# Side-chain substitutions in a minibinder against RNA 2',3'-cyclic phosphodiesterase

The site on this RNA 2',3'-cyclic phosphodiesterase from Eubacteriales mixes lysines and arginines with acidic residues and exposed aromatic rings. A binder must cover the nonpolar patches while accommodating the charges around them. All structures described here, and all gains, losses and neutral effects, come from computation rather than measurement.

Target sequence: MRLFIAITFSPDFKNHFIDLKHQLRQRGVEGNFTLDENLHLTLCFIGETQQVDQIKSALKRVNFQPFVLSVSEVQNFRDMIWVVIKKNQALSELSKSIKIELDKAKIDYDRKPFKAHITLARKVEGDVPKLELPDAKMKVEKISLMKSARENGKLVYTEIFSAPQI

Starting binder sequence: SSAMYLEEAEEFFNYFMAEAADDSEAQAAFRQLFEAFKARGRDDDSYDEFQDELFRRYAEYERRHGRRGGYDFWDYQ

A model of the two together, with the target as the first chain:
Amino acid sequence: MRLFIAITFSPDFKNHFIDLKHQLRQRGVEGNFTLDENLHLTLCFIGETQQVDQIKSALKRVNFQPFVLSVSEVQNFRDMIWVVIKKNQALSELSKSIKIELDKAKIDYDRKPFKAHITLARKVEGDVPKLELPDAKMKVEKISLMKSARENGKLVYTEIFSAPQI
Amino acid sequence: SSAMYLEEAEEFFNYFMAEAADDSEAQAAFRQLFEAFKARGRDDDSYDEFQDELFRRYAEYERRHGRRGGYDFWDYQ
């Protein structure tokens, strides 16, 4: 399975990014826009793995207090347009705690430094235009283990586990 | 805290320095950004500016040298 760990969004929070995509399209920006259902914030990319049960067990050991995400700005990176999240100590601590538990469980993952972002579009040319940035905030109360697969040529993300468990 | 910002800033700095081992001008730019961050302060705005400038300079490095390998954490699907 191709796996990653992410924060998924409430409908209200997601609607801010749907609106930003609409603004980009209205401004004539072309590219491969992230499907509404695929909008997320990646905490850790694992990739192709068979260690699914070990990953679930590691995620159960991650503890964090609920915290608030806030949008900072929209920017280009490579051929992408990102929404960048304002520096957040609780988010940084969550990312670090995930890596600690994965390391304890001897689970391989991408070790690139954590940059909190939400991808709006790929294969974009030129600088992102000035947008109306929302004062968008969401309380983070869970993390999700996501499966990435292509189904009939369509990229599909499926939540296969979440923490904390009720 | 200031210690956590410095630890995270150093993680990015060390990563990009290693990636750009073949380009001393890129390394000099990353070092200048990291030294400026350490000198100015370690609040939220200083850290975000440092990170954004590092990523911008790294993207410039990638345009000159091509990307190593394929998909990574920052643009996976």

The 77-residue binder meets the target through helix 1, helix 3 and a C-terminal tail. Substitutions are always in the binder. Each mutant is built on and compared with the template, the best design up to that point.

## 1. Glu8Asp, Glu11Lys and Tyr76Val

Taken together, Glu8Asp, Glu11Lys and Tyr76Val appear to disfavor binding in the model. In helix 1, the shorter Asp8 loses the salt bridge to target Lys87 and the hydrogen bond to Ser92, while Lys11 gives up a salt bridge to target Lys99. In the tail, Tyr76 packs against target Phe4, Thr42 and Phe45 and hydrogen-bonds to His40, Thr42 and Arg122, whereas Val76 retains only Phe45. The pose shifts, and any of these losses could contribute. The template is unchanged.

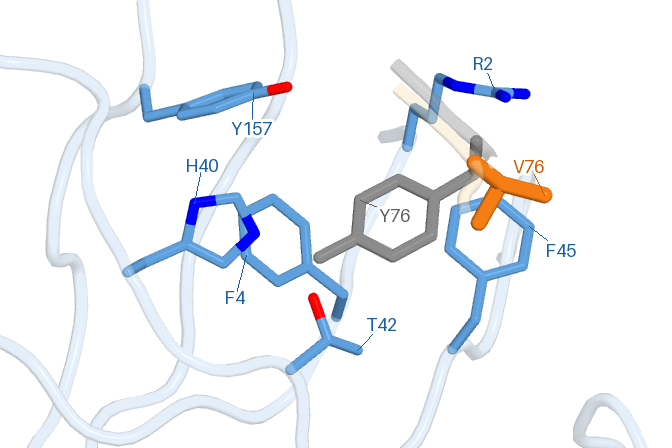
Tyr76Val near target Phe4, His40, Thr42 and Phe45, with the old side chain in gray, the new one in orange and target residues in blue. Throughout, dashed lines are the polar contacts of just the one model drawn; the discussion ignores those that don't recur across predictions.

## 2. Glu7Gln, Phe55Met and Arg67Lys

According to the structural model, combining Glu7Gln, Phe55Met and Arg67Lys decreases binding. Neutral Gln7 cannot keep the salt bridge to target Lys96, and Lys67 leaves target Arg78 without finding a lasting partner. Met55 in helix 3 touches the same target residues as Phe55 (Phe77, Trp82 and Lys115), though a flexible chain may suit this aromatic patch less well than a ring. The effects cannot be separated, and none of the substitutions is kept.

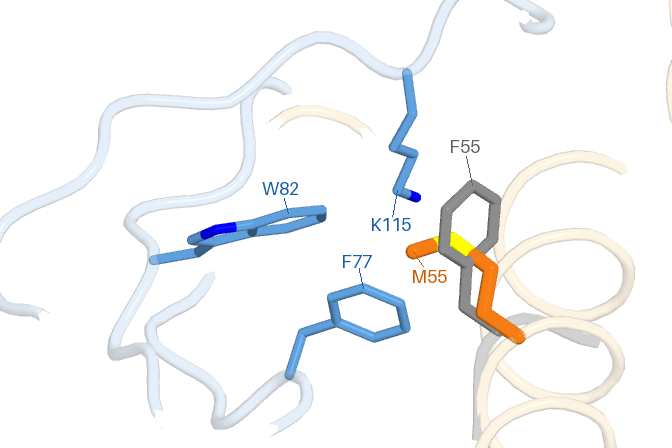
Phe55Met beside target Phe77, Trp82 and Lys115.

## 3. Asp48Asn

The Asp48Asn mutant is predicted to bind about as well as the template. Both side chains, in helix 3, rest against target Lys87 and hydrogen-bond to its backbone, and Asn48 also touches Lys86. The negative charge therefore seems dispensable when an amide of similar size preserves the bond. The template retains Asp48.

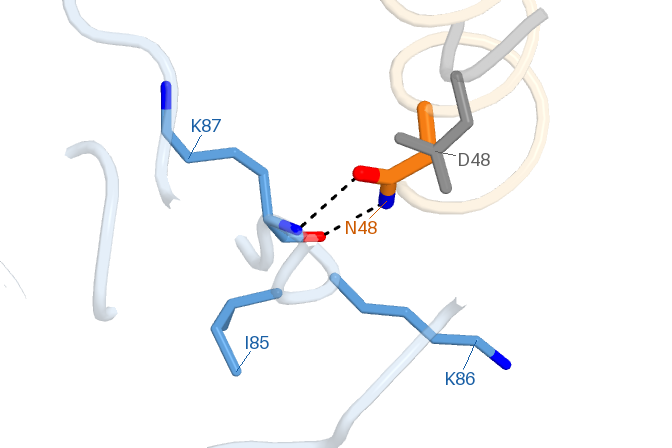
Asp48Asn beside target Ile85, Lys86 and Lys87.

## 4. Glu8Lys, Asp75Ser and Gln77Met

Here Glu8Lys, Asp75Ser and Gln77Met sharply lower predicted binding. The mutant cannot be placed reliably on the target, so its contacts are unknown. In the template, Glu8 and Asp75 form salt bridges with target Lys87 and Arg78, respectively, and the terminal Gln77 lies against target Arg122 and Leu155. Removing two acids and adding a lysine plausibly mismatches this basic surface. The set is discarded.

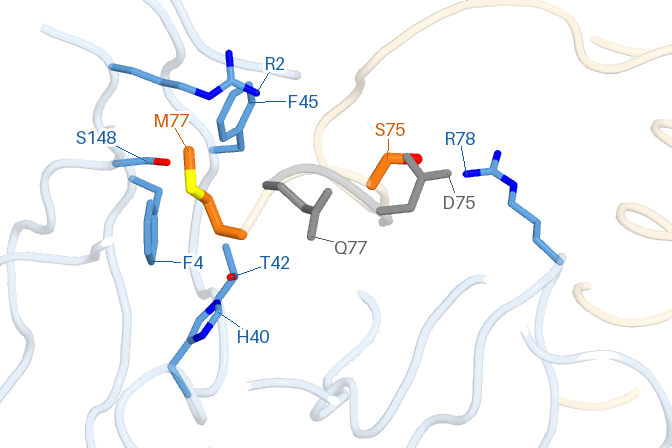
Gln77Met and Asp75Ser, with the mutant laid onto the template's pose, near target Arg2, Phe45, Arg78 and Ser148.

## 5. Glu62Lys, Arg67Lys and Tyr76Ser

As a group, Glu62Lys, Arg67Lys and Tyr76Ser appear to weaken modelled binding. Lys62 in helix 3 still touches target Arg78 but loses the salt bridge, and Lys67 makes a backbone hydrogen bond to that arginine. The small Ser76 only grazes target Arg122, abandoning the tyrosine's contacts with Phe4, His40, Thr42 and Phe45, and the pose shifts. Loss of the ring is one possible cause, but it is not isolated. The template stands.

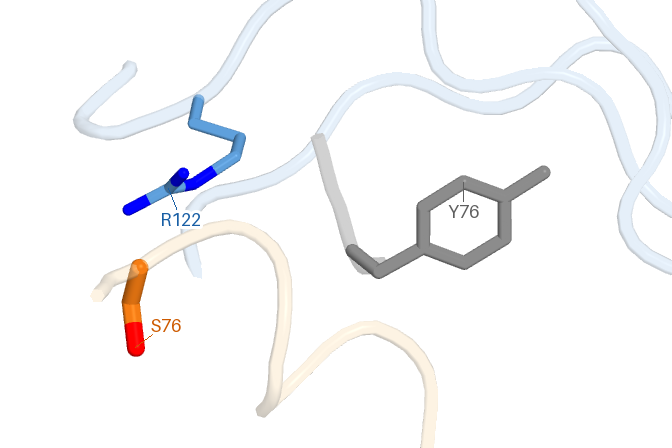
Tyr76Ser near target Arg122, with the old binder laid onto the new pose.

## 6. Asp52Ala

The structural model indicates that Asp52Ala increases binding. Asp52 in helix 3 forms a salt bridge with target Lys115 and a hydrogen bond with Gln75, but it also sits near the like-charged target Glu73. Ala52 hardly reaches any of them. Relief of repulsion, and perhaps of the cost of shielding a carboxylate from water, may outweigh the lost bonds. Elsewhere, binder Tyr58 gains contact with target Phe77, and binder Tyr76 loses its hydrogen bonds to His40 and Thr42. This mutant becomes the template.

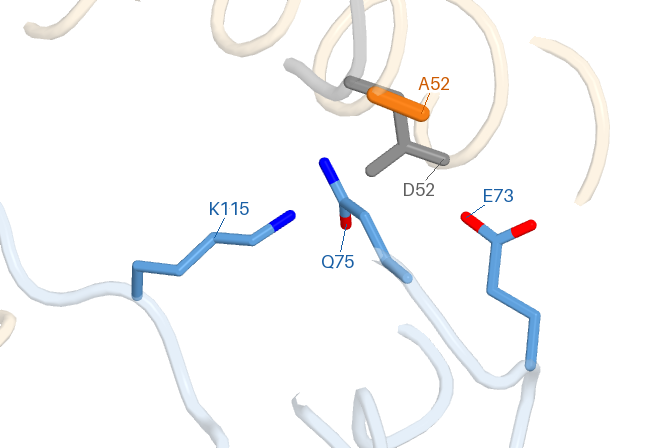
Asp52Ala beside target Glu73, Gln75 and Lys115.

## 7. Tyr76Arg

The Tyr76Arg mutant is expected to bind less tightly than the template. Tyr76 now packs against target Arg2, Phe4 and Phe45. Arg76 keeps Phe45 and gains a salt bridge to target Asp110, but it loses Phe4 and brings positive charge close to Lys112. This aromatic and basic region seems to prefer a neutral ring, consistent with the valine and serine mutants. Tyr76 stays.

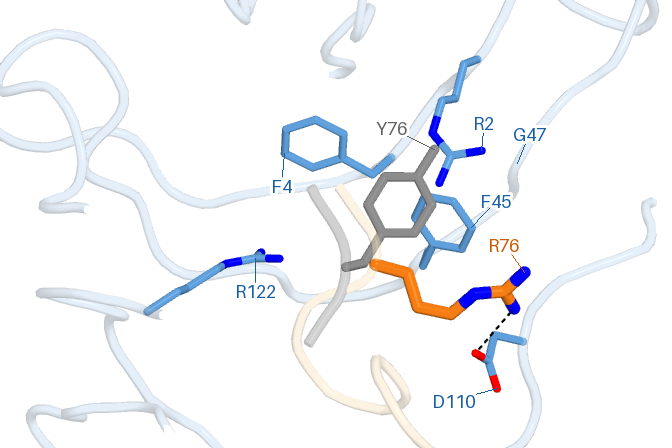
Tyr76Arg among target Arg2, Phe4, Phe45, Asp110 and Arg122.

## 8. Glu62Leu

Here Glu62Leu raises predicted binding. A salt bridge with target Arg78 gives way to packing against the same residue. Exposed ion pairs often contribute little, and leucine can cover the nonpolar stem of an arginine without adding positive charge. The pose also shifts, bringing binder Tyr71 onto target Trp82 and the backbone of binder Arg68 into a hydrogen bond with Arg78, so part of the gain may be indirect. Leu62 joins Ala52 in the template.

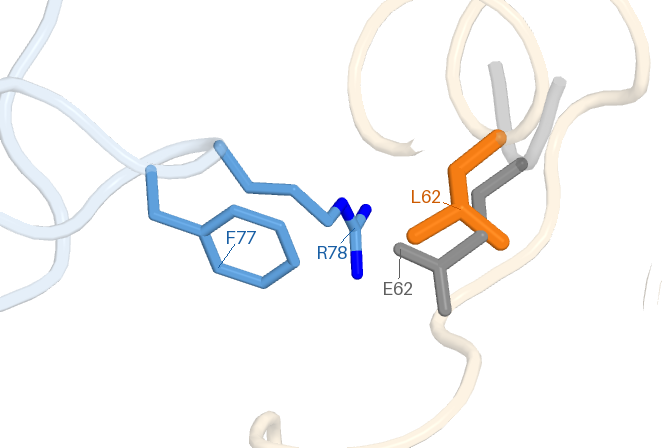
Glu62Leu beside target Phe77 and Arg78.

## 9. Asp44Thr

Taken on its own, Asp44Thr appears roughly binding-neutral in the model. Both residues, early in helix 3, touch target Lys87 without forming a salt bridge, which suggests that the charge contributes little. Asp44 is retained.

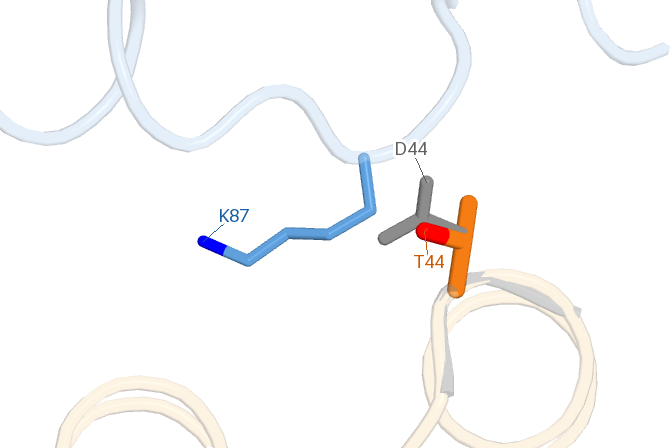
Asp44Thr beside target Lys87.

## 10. Phe12Trp

According to the structural model, Phe12Trp greatly decreases binding. Trp12 in helix 1 keeps the packing against target Pro113, Phe114 and Lys115 and even adds a hydrogen bond to the Phe114 backbone. However, binder Tyr71 loses its contact with target Trp82 and its hydrogen bond to Pro113, and binder Asp72 loses its salt bridge to Arg78. The bulkier indole may disturb the tail's fit against the same target loop. The substitution is dropped.

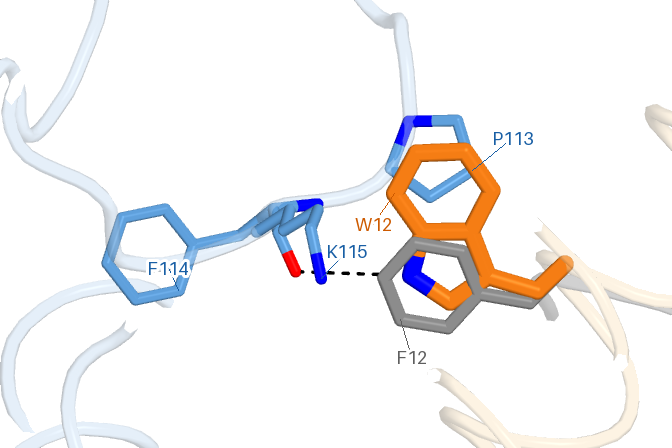
Phe12Trp beside target Pro113, Phe114 and Lys115.

## 11. Tyr47Asp

The Tyr47Asp mutant is predicted to bind far less tightly than the template. Asp47 in helix 3 adds a salt bridge to target Lys87, which the tyrosine only packs against. The pose shifts, however, and binder Asp44 loses contact with that lysine while Asp48 loses its hydrogen bond to it. The ring may support this part of the interface in a way that another acid cannot. Tyr47 remains.

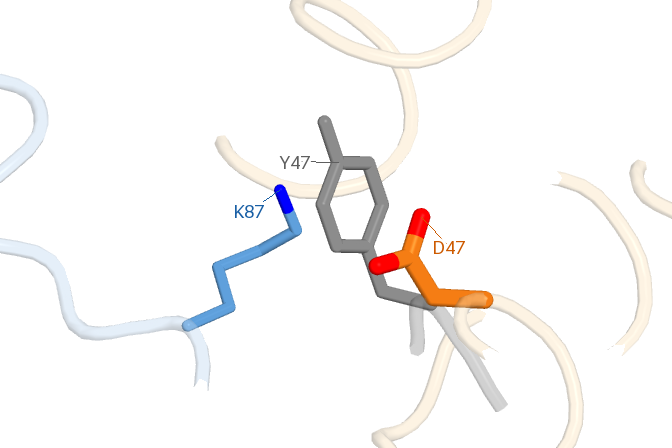
Tyr47Asp beside target Lys87.

## 12. Tyr5Phe

Here Tyr5Phe lowers predicted binding. Both rings pack against target Lys87 from helix 1. The only chemical difference is the hydroxyl, but the contacts do not reveal why it matters. The template keeps Tyr5.

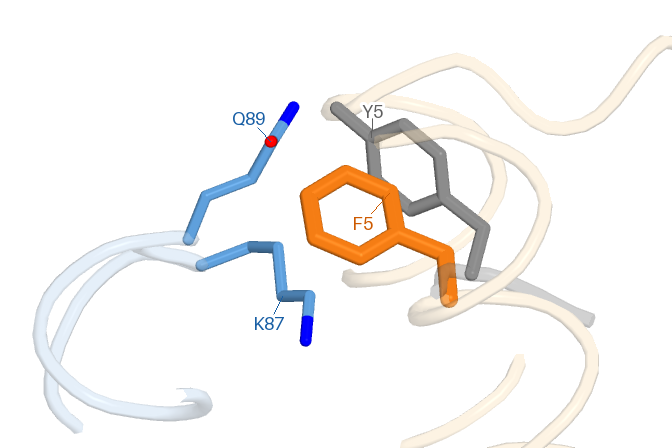
Tyr5Phe near target Lys87 and Gln89.

## 13. Tyr5Trp

By itself, Tyr5Trp appears to disfavor modelled binding. Trp5 also packs against target Lys87, so the contacts again offer no explanation. Together with the phenylalanine result, this suggests that an aromatic ring alone is insufficient. Tyr5 is again retained.

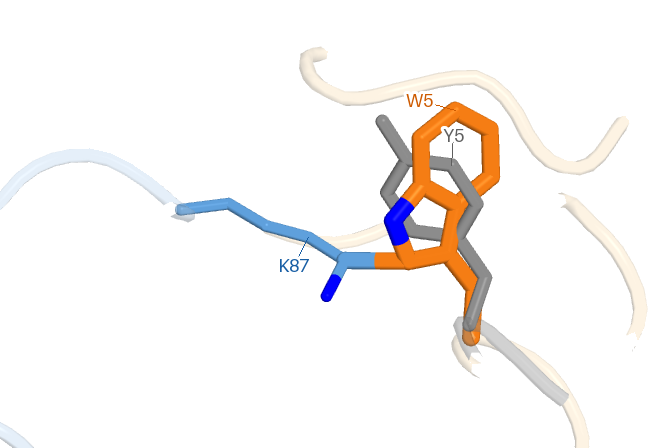
Tyr5Trp beside target Lys87.

## 14. Phe12His, Ala59Gly and Phe73Asp

In the structural model, Phe12His, Ala59Gly and Phe73Asp together increase binding. His12 keeps target Pro113 and hydrogen-bonds to the Phe114 backbone, as Trp12 does, but with a smaller ring. Gly59 in helix 3 largely withdraws from target Phe77, which binder Leu62 reaches in the shifted pose. In the tail, Phe73 makes only marginal contact with target Arg122 in the template, whereas Asp73 forms a salt bridge with it. Each change could help, but none can be credited separately. All three enter the template.

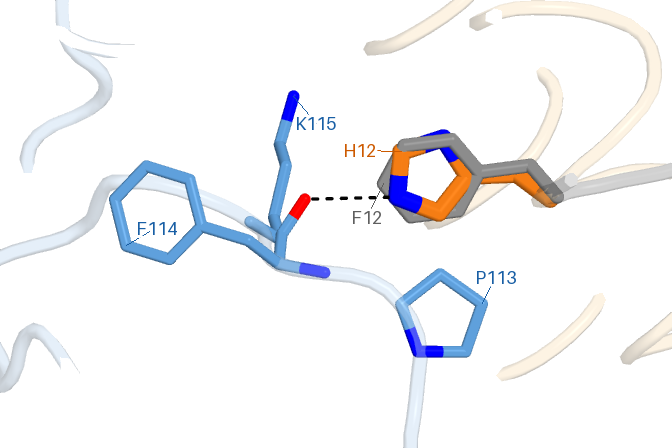
Phe12His beside target Pro113, Phe114 and Lys115.

## 15. Ala52Leu, Leu62Pro and Asp75Thr

The mutant carrying Ala52Leu, Leu62Pro and Asp75Thr is expected to bind much less tightly than the template. Leu52 touches target Glu73 and Val84 but loses the alanine's backbone hydrogen bond to Gln75. Pro62 gives up target Phe77 and Arg78 and may distort helix 3. Binder Asp75 by now forms a salt bridge with target Arg2 and hydrogen bonds with Ser148, Arg150 and Tyr157, a network that Thr75 exchanges for a hydrogen bond to Arg122. The penalty cannot be apportioned, and the template is unchanged.

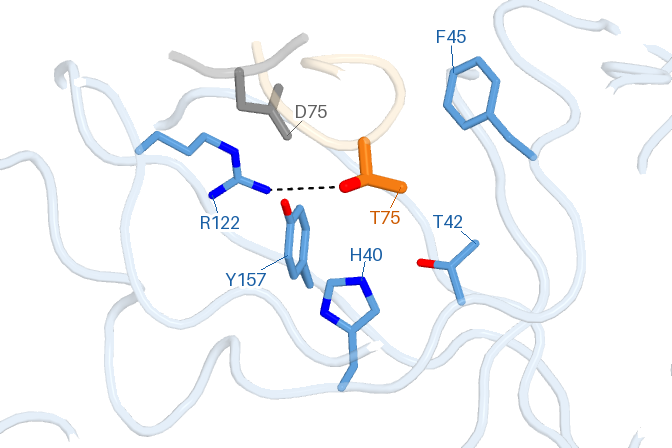
Asp75Thr near target Phe45, Arg122 and Tyr157, with the old binder laid onto the new pose.

## The resulting design

The best design is mutant 14, which carries Phe12His, Asp52Ala, Ala59Gly, Glu62Leu and Phe73Asp. Its interface is confidently modelled, and its predicted binding is far better than that of the starting design.

Final binder sequence: SSAMYLEEAEEHFNYFMAEAADDSEAQAAFRQLFEAFKARGRDDDSYDEFQAELFRRYGEYLRRHGRRGGYDDWDYQ

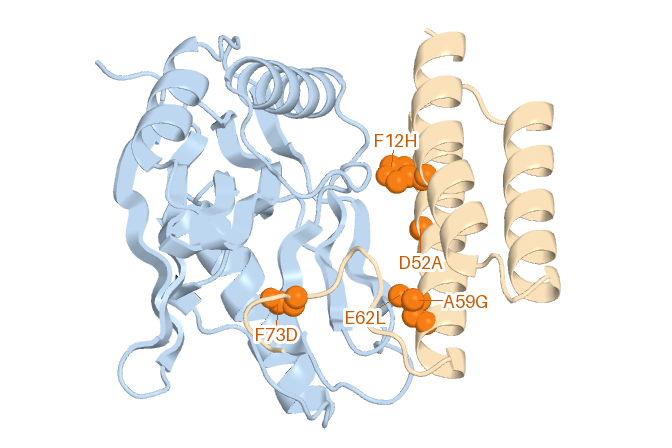
The final complex, with the target in pale blue, the binder in pale orange and side chains that differ from the start as orange spheres.

## What the predictions favor

Around target Lys87, the predictions favor tyrosines at binder positions 5 and 47, with Glu8 supplying a salt bridge. Positions 44 and 48 tolerate neutral polar replacements. Against target Phe77, Trp82 and Arg78, the best design presents aromatic and aliphatic surface through Phe55, Tyr58, Leu62 and Tyr71, while a small, uncharged residue is preferred at position 52, near target Glu73.

In the tail, the favored design keeps Tyr76 and pairs Asp72, Asp73 and Asp75 with target Arg78, Arg122 and Arg2, respectively. Histidine at position 12 fits against the target's Pro113 loop, although the support for it and for Asp73 comes only from a combined mutant.

The predictions disfavor tryptophan at position 12, phenylalanine or tryptophan at 5, aspartate at 47 and arginine at 76. Combinations that remove acids from position 8 or 75 also fare poorly. A new salt bridge is not a dependable gain on this target, particularly when it costs a well-packed tyrosine.